The target is the flagellar FliJ protein from Eubacteriales.

Target sequence: MKKFRFQLDTVLRYKTQILDIRLAEHGTALAQVRKQEGVLEQATRNRVACEEEYRQKKAEGLTIADAMKYETGIEVLERTVRREAEKLRELRKLEEEKRARLVEAKQETQSLEKLKDIKRGEYDAAAAKAEEKEIDDLVMARRSAASREQQSV

Starting binder sequence: GLEERIEEFRLEMLETARDLAKLHKAEGGLTPATIRTIESIPESALQAFAADNGLTPEQTNAIREKLGPEVAETIEEVAQ

This is the structural model for those sequences.
Amino acid sequence: MKKFRFQLDTVLRYKTQILDIRLAEHGTALAQVRKQEGVLEQATRNRVACEEEYRQKKAEGLTIADAMKYETGIEVLERTVRREAEKLRELRKLEEEKRARLVEAKQETQSLEKLKDIKRGEYDAAAAKAEEKEIDDLVMARRSAASREQQSV
Amino acid sequence: GLEERIEEFRLEMLETARDLAKLHKAEGGLTPATIRTIESIPESALQAFAADNGLTPEQTNAIREKLGPEVAETIEEVAQ
Repeated sequence: MKKFRFQLDTVLRYKTQILDIRLAEHGTALAQVRKQEGVLEQATRNRVACEEEYRQKKAEGLTIADAMKYETGIEVLERTVRREAEKLRELRKLEEEKRARLVEAKQETQSLEKLKDIKRGEYDAAAAKAEEKEIDDLVMARRSAASREQQSV
Repeated sequence: GLEERIEEFRLEMLETARDLAKLHKAEGGLTPATIRTIESIPESALQAFAADNGLTPEQTNAIREKLGPEVAETIEEVAQ
């Protein structure tokens, strides 16, 4: 009886290596998104803090020159927030692309693994049937030998 | 010979495509995503077959051009 052999094992091993690559690529992209989320959050807090300080200083009294410095600084912070938000959108787009490729690689390996399981089940059933027939043939040969022996007595 | 091995490979891939199509149909249906998955497996197997038999890119493309439509037809037959 030949051993079970899955004819696409080489392809399955290759697809599994690709899956590992896609897992790593997606993990890196997700980490970049999380890092940029933190950067954007800090930029937003900096802008809000500056706006609060400006409001408090206006209540205390500001020169025109000092008020203009605050307004210029807030404009810089607003531009920073917009820039970091745009970077986050680009990183999320990349993460989505890597996730889609990861899903495709998972589907390919899962399809091949399921097919391999089906083929193994078919092999096991065929092997069991062949063994059962071999036992039946031995029983039949023993009965024929026993019957001839009894007749000669 | 090589021509006999190519024919055997082609027939094995059509059987594989049929088995995978039946598997996916039973589990949730043949969606565009699952069809792409089924089609990718004979292509990956073709690359391995070409490497094992020293096929030129031209020979490999000839097999792909014949096999691709046959795989697609096999999937459609199972979908019916």

All structures and binding outcomes described here were predicted by computer, not measured.

## Variant 1: L23K, H24D and E27W

Three mutations were made on the binder's first helix. In the starting design, which served as the parent sequence, L23 and E27 lay against the target's K114, E27 also formed a salt bridge with it, and H24 hydrogen-bonded to target S111. Together, the mutations made the predicted binding far worse. The model could not place the variant reliably. A lysine beside K114 may have been repelled, but no single mutation could be blamed.

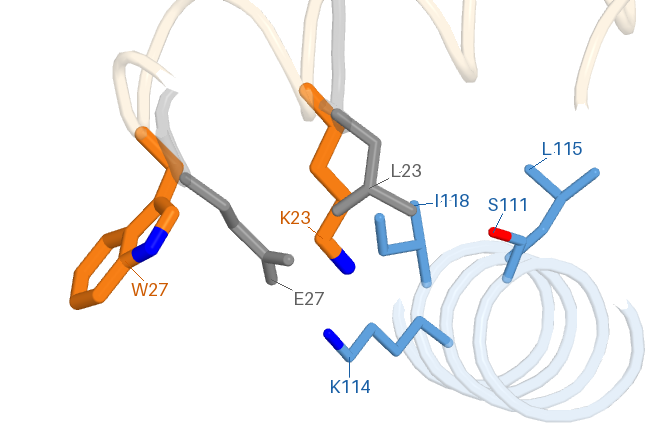
E27W and L23K, laid onto the parent's pose near target S111, K114, L115 and I118, with old side chains in gray, new ones in orange and target residues in blue. Here and below, any dashes link polar atoms that lie close in one sampled model; a bond that most other predictions lack is treated as absent in the text.

## Variant 2: L20D

Binder L20, on the first helix, rested against the target's S111 and L115. Replacing it with aspartate yielded a far looser predicted binder, with no dependable bound structure. Leucine probably supplied an important nonpolar contact, whereas a charged group is costly to strip of water and bury beside L115.

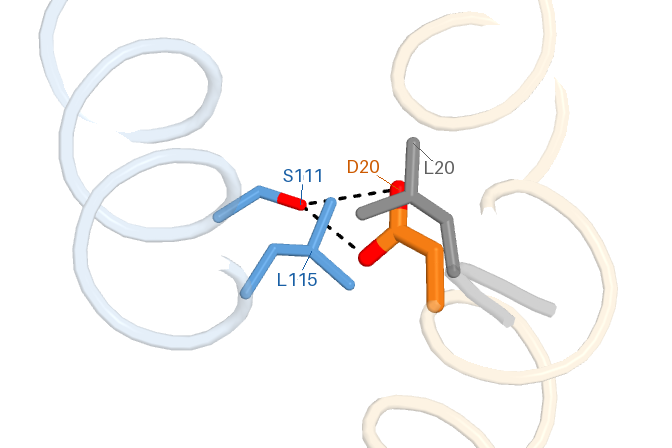
L20D beside target S111 and L115.

## Variant 3: H24L

This mutation replaced the binder histidine that hydrogen-bonded to the target's S111. Predicted binding was essentially unaffected, and the parent sequence was kept. The leucine only grazed target Q107 and S111, while binder T37 gained a contact with Q107. The hydrogen bond appeared dispensable, perhaps because it was little better than the bonds both groups could make with water.

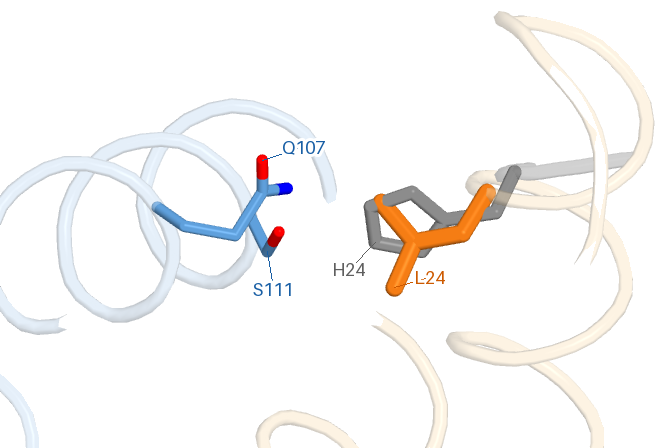
H24L near target Q107 and S111.

## Variant 4: E27Y

Tyrosine replaced binder E27, which had both a packing contact and a salt bridge with the target's K114. The calculation suggested poorer binding. Y27 held no consistent contact with the target, so the likely cost was giving up the interaction with K114 and getting nothing in return.

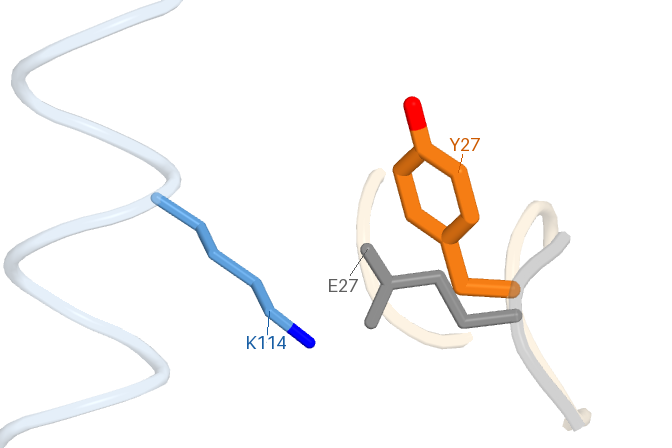
E27Y near target K114.

## Variant 5: D19E, L23F and E27D

On the first helix, binder D19 touched the target's L115 and formed a salt bridge with K119, while L23 and E27 engaged target K114. Next to the parent sequence, this variant was predicted to bind far worse. Its position on the target was uncertain. Every charge was preserved, so altered reach or bulk may have been responsible, although the three effects could not be separated.

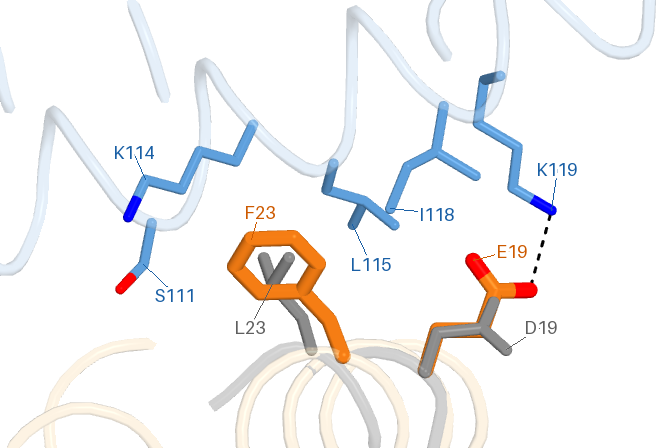
D19E and L23F near target S111, K114, L115, I118 and K119.

## Variant 6: E27W

Here tryptophan alone replaced binder E27, the salt-bridge partner of the target's K114. The predicted effect on binding was neutral, and the mutation was not retained. W27 lost the salt bridge but still lay against K114, as the tyrosine had not. A broad aromatic face can cover a lysine's hydrocarbon chain, which may have compensated. The result also suggested that E27W alone did not explain variant 1.

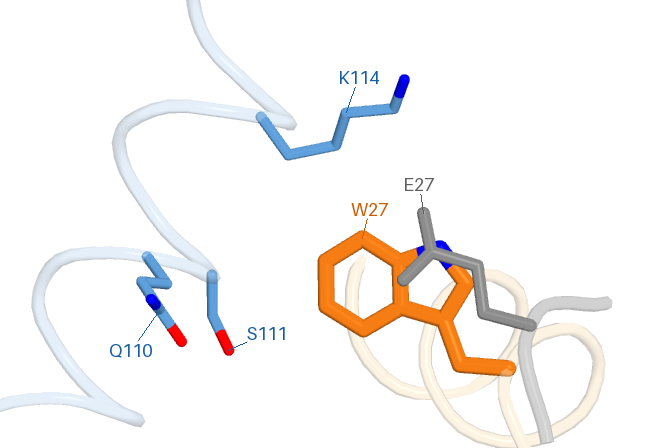
E27W with target Q110, S111 and K114.

## Variant 7: A33H

Binder A33, on the second helix, made only glancing contact with the target's Q107. Changing it to histidine made the predicted binding worse. H33 reached target E104, so the design lost ground despite a new contact, and the contacts did not explain why.

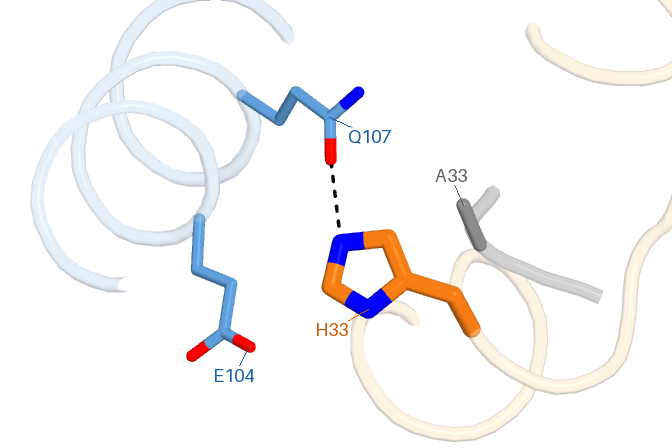
A33H near target E104 and Q107.

## Variant 8: D19E, A33F and S40A

In the parent, binder D19 engaged the target's L115 and K119, A33 brushed Q107, and S40, on the second helix, hydrogen-bonded to E108. The three mutations yielded a predicted binder about equal to the parent sequence, which stayed in place.

E19 kept both the L115 contact and the K119 salt bridge. F33 settled against target V103, E104 and Q107, A40 touched E108 without a hydrogen bond, and binder T37 gained contact with Q107. Gains and losses may have cancelled. The tolerance of D19E here also cast suspicion on L23F or E27D in variant 5.

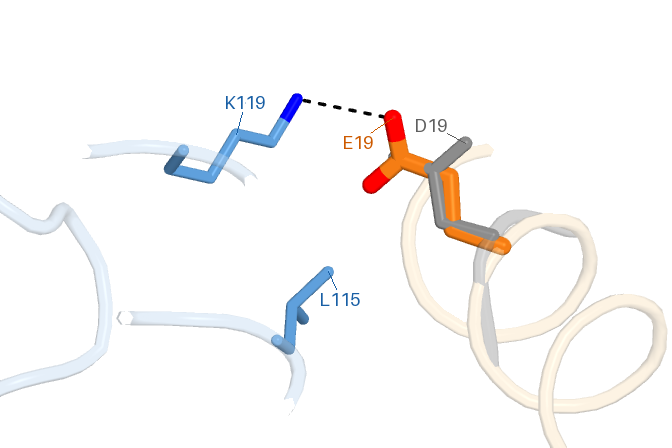
D19E beside target L115 and K119.

## Variant 9: H24I, E27D and I41N

Binder H24 bonded to the target's S111, E27 paired with K114, and I41, on the second helix, sat against L112. With all three mutated, predicted binding suffered greatly. No trustworthy arrangement of the complex emerged. Putting a polar amide beside L112 was a plausible cause, but E27D had also been present in variant 5, and neither it nor H24I was tested alone.

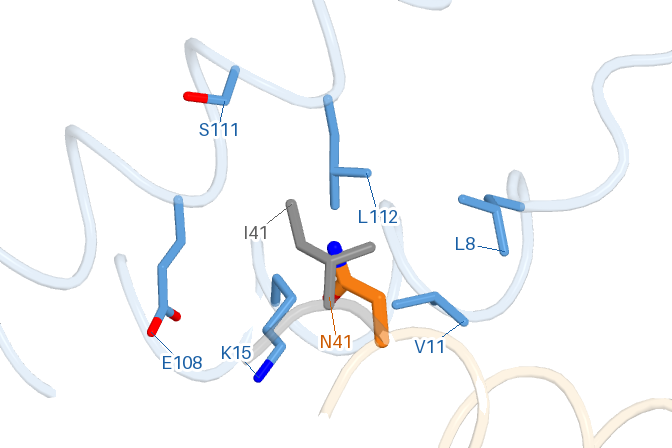
I41N among target L8, V11, K15, E108, S111 and L112.

## Variant 10: E12H and I41M

Binder E12, on the first helix, just reached Q7 in a loop of the target, and I41 contacted target L112. Modelling the pair of mutations suggested far poorer binding, and the binder could not be positioned with confidence. Methionine is nonpolar but longer and more flexible than isoleucine, so shape may have mattered at position 41. The histidine could also have been responsible.

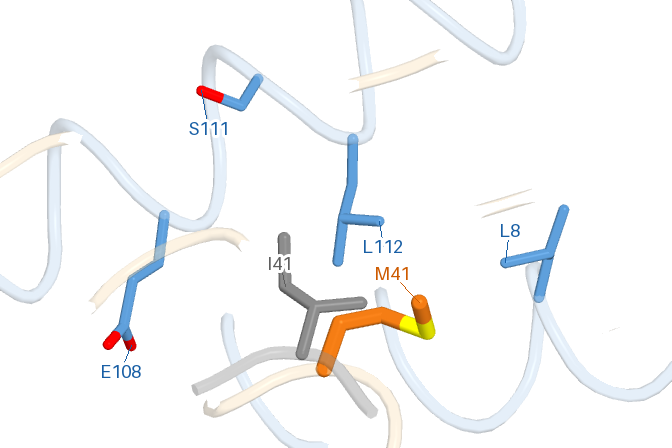
I41M near target L8, E108, S111 and L112.

## Variant 11: H24D and S40T

These mutations changed binder residues that hydrogen-bonded to the target, H24 to S111 and S40 to E108. Compared with the parent sequence, the variant was expected to bind far worse. It had no reliable placement. Each bond had been lost earlier without evident harm, which pointed toward the incoming side chains. Aspartate may have been poorly suited to a site near the acidic E108, or threonine's extra methyl group may have crowded the interface.

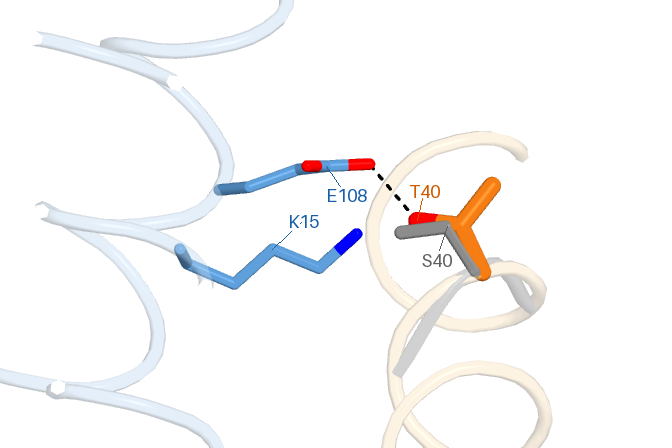
S40T near target K15 and E108.

## Variant 12: E12Q, H24Q and S44Q

Glutamine replaced binder E12, which skimmed the target's Q7, H24, which bonded to S111, and S44, a second-helix residue hydrogen-bonded to K15. The predicted effect was strongly unfavorable. The model settled on no credible complex, leaving the cause unclear. One possibility was that glutamine was too long for the space serine had occupied near K15.

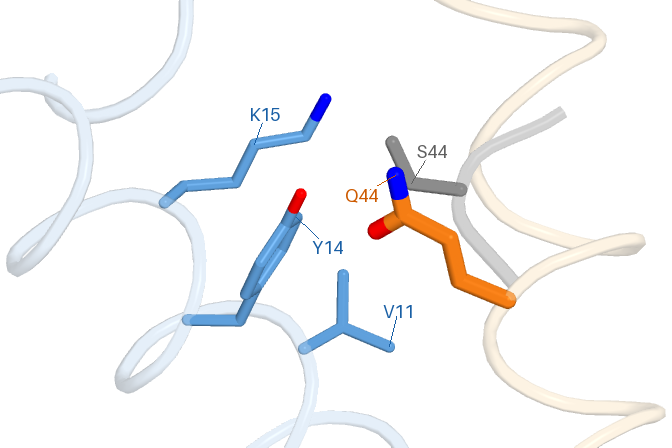
S44Q near target V11, Y14 and K15.

## Variant 13: L20H and A45Y

Binder L20 lay against the target's S111 and L115, while A45, on the second helix, lightly touched L8 and V11. The two mutations made the computed binding far worse, and the bound structure was unreliable. As with L20D, a polar group at position 20 probably suited the L115 surface poorly. Tyrosine may also have been too large for position 45.

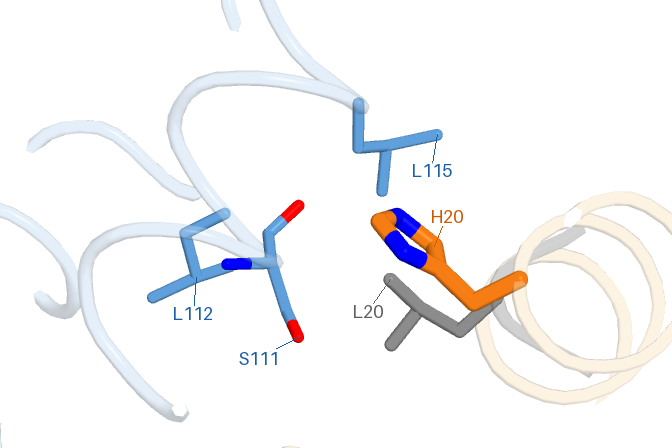
L20H, laid onto the parent's pose, near target S111, L112 and L115.

## Variant 14: E12L and S44T

In the parent, binder E12 had slight contact with the target's Q7, and S44 hydrogen-bonded to K15. Applied together, E12L and S44T yielded a tighter predicted binder, which became the new parent sequence.

L12 now rested against Q7. T44 kept the hydrogen bond and added close contacts with target V11, Y14 and K15. Threonine retains serine's hydroxyl while adding a methyl group, so it could plausibly fill space without sacrificing the polar interaction. Either mutation, or both, may have produced the gain.

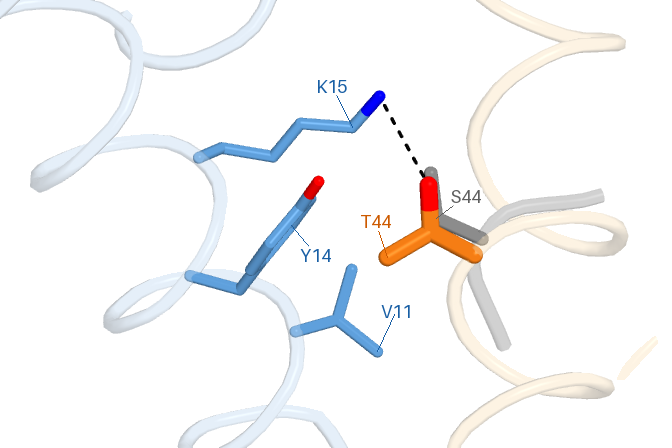
S44T with target V11, Y14 and K15.

## Variant 15: K22E

This mutation reversed the charge of binder K22, a first-helix residue with no lasting target contact. Predicted binding was about unchanged, and the parent sequence was kept. E22 did not engage the target either, which probably explained why its charge mattered so little.

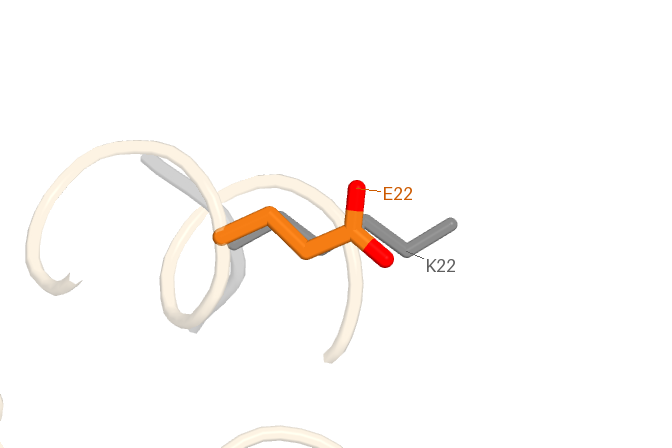
K22E, with no target residue close enough to be shown.

## Variant 16: A48F

Binder A48 sat one turn beyond T44 on the second helix and made no regular contact with the target. Modelling phenylalanine there suggested better binding, and A48F joined E12L and S44T in the parent sequence. The ring lay against the target's T10 and Y14. It apparently spanned a gap that alanine could not, extending the neighboring contact patch and giving Y14 an aromatic partner.

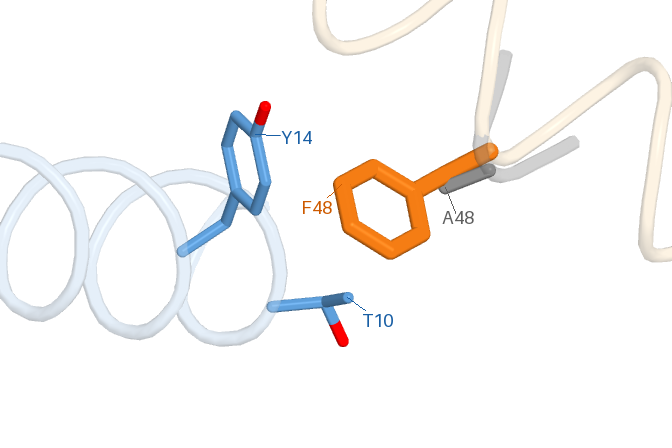
A48F beside target T10 and Y14.

## Variant 17: A26G

Glycine replaced binder A26, a first-helix residue that did not consistently touch the target. Next to the parent sequence, the variant was predicted to bind about equally well, and it was not carried forward. G26 also stayed clear of the target. Glycine tends to destabilize helices, but no such cost was apparent in this prediction.

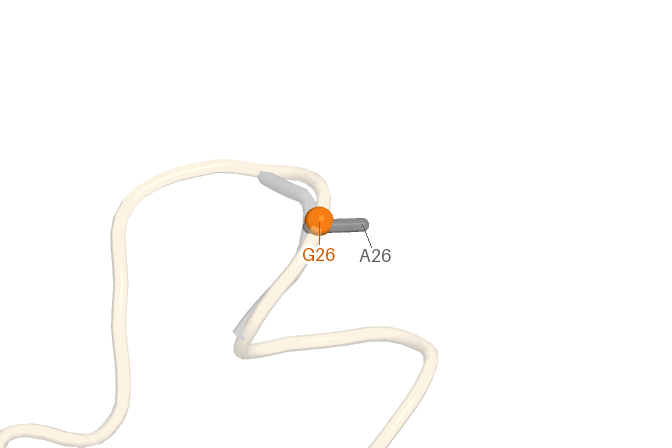
A26G, with no target residue near enough to be drawn.

## Variant 18: I41F and A45I

Both mutations enlarged side chains on the binder's second helix, where I41 met the target's L112 and A45 brushed V11. The computed effect on binding was strongly unfavorable.

F41 contacted target E108 and L112, and I45 contacted L8 and V11. However, binder T44 lost its contact with V11, and F48 lost its contact with T10. The added bulk may have wedged the helix away from the target, so that local gains came at the expense of the fit farther along.

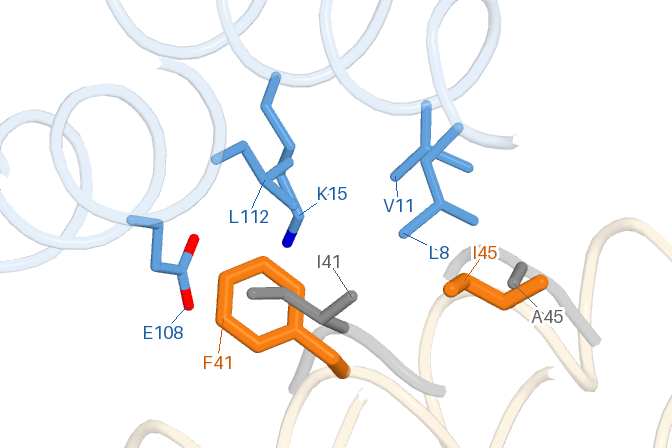
I41F and A45I among target L8, V11, K15, E108 and L112.

## Variant 19: K22E, H24L and P42L

Binder H24 hydrogen-bonded to the target's S111, while K22 and the second-helix residue P42 had no persistent target contacts. Together, the three mutations made the predicted binding better, and all were kept.

E22 and L42 remained out of contact, L24 only grazed target Q107 and S111, and binder S40 gained a hydrogen bond to target K15. K22E and H24L had each been neutral in earlier parents, which made P42L a candidate cause. Proline cannot donate a backbone hydrogen bond, so replacing it may have let the helix sit more favorably. P42L was never tested alone, however, and the gain could have required the combination.

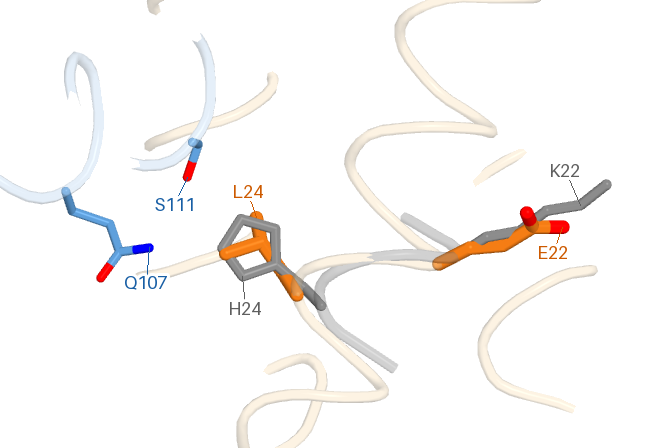
H24L and K22E, with target Q107 and S111.

## The resulting design

Variant 19 was the best design overall, carrying E12L, K22E, H24L, P42L, S44T and A48F. It was predicted to bind far better than the starting design, and its interface was modelled with confidence.

Final binder sequence: GLEERIEEFRLLMLETARDLAELLKAEGGLTPATIRTIESILETALQFFAADNGLTPEQTNAIREKLGPEVAETIEEVAQ

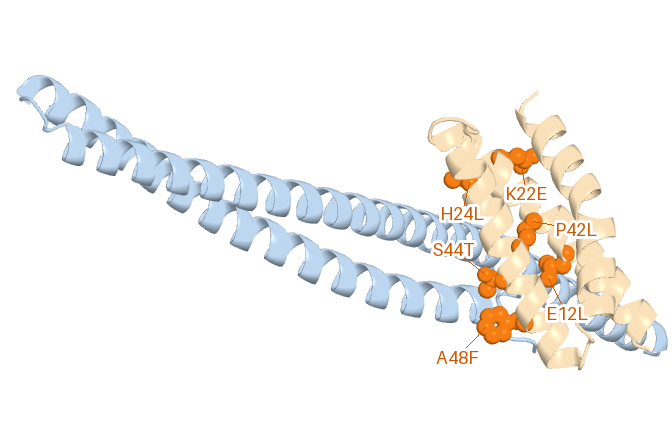
The whole final complex, with the target in pale blue, the binder in pale orange and the side chains that differ from the start as orange spheres.

## What this target wants from a binder

On the binder's first helix, the predictions favored a nonpolar L20 against target S111 and L115, with L23 against K114. Acidic residues at binder positions 15 and 19 paired with target K119. Position 27 did best when it stayed in contact with K114, through either glutamate or tryptophan. Binder L12 and T16 met the target's loop residues Q7 and L8.

On the second helix, the predictions favored a close fit, with T37 against target Q107 and E108, a small S40 bonding to K15 and E108, and I41 against E108 and L112. Threonine at 44 offered both a hydrogen bond to K15 and contact with V11 and Y14. Phenylalanine at 48, reaching T10 and Y14, was the only mutation that improved predicted binding on its own.

The predictions argued against polar residues at binder position 20, tyrosine at 27 and histidine at 33. Replacing I41, enlarging A45, or placing aspartate at 24 or 27 also accompanied large predicted losses, though always alongside other mutations. Added bulk was favored where there appeared to be a gap to fill and the existing contacts survived.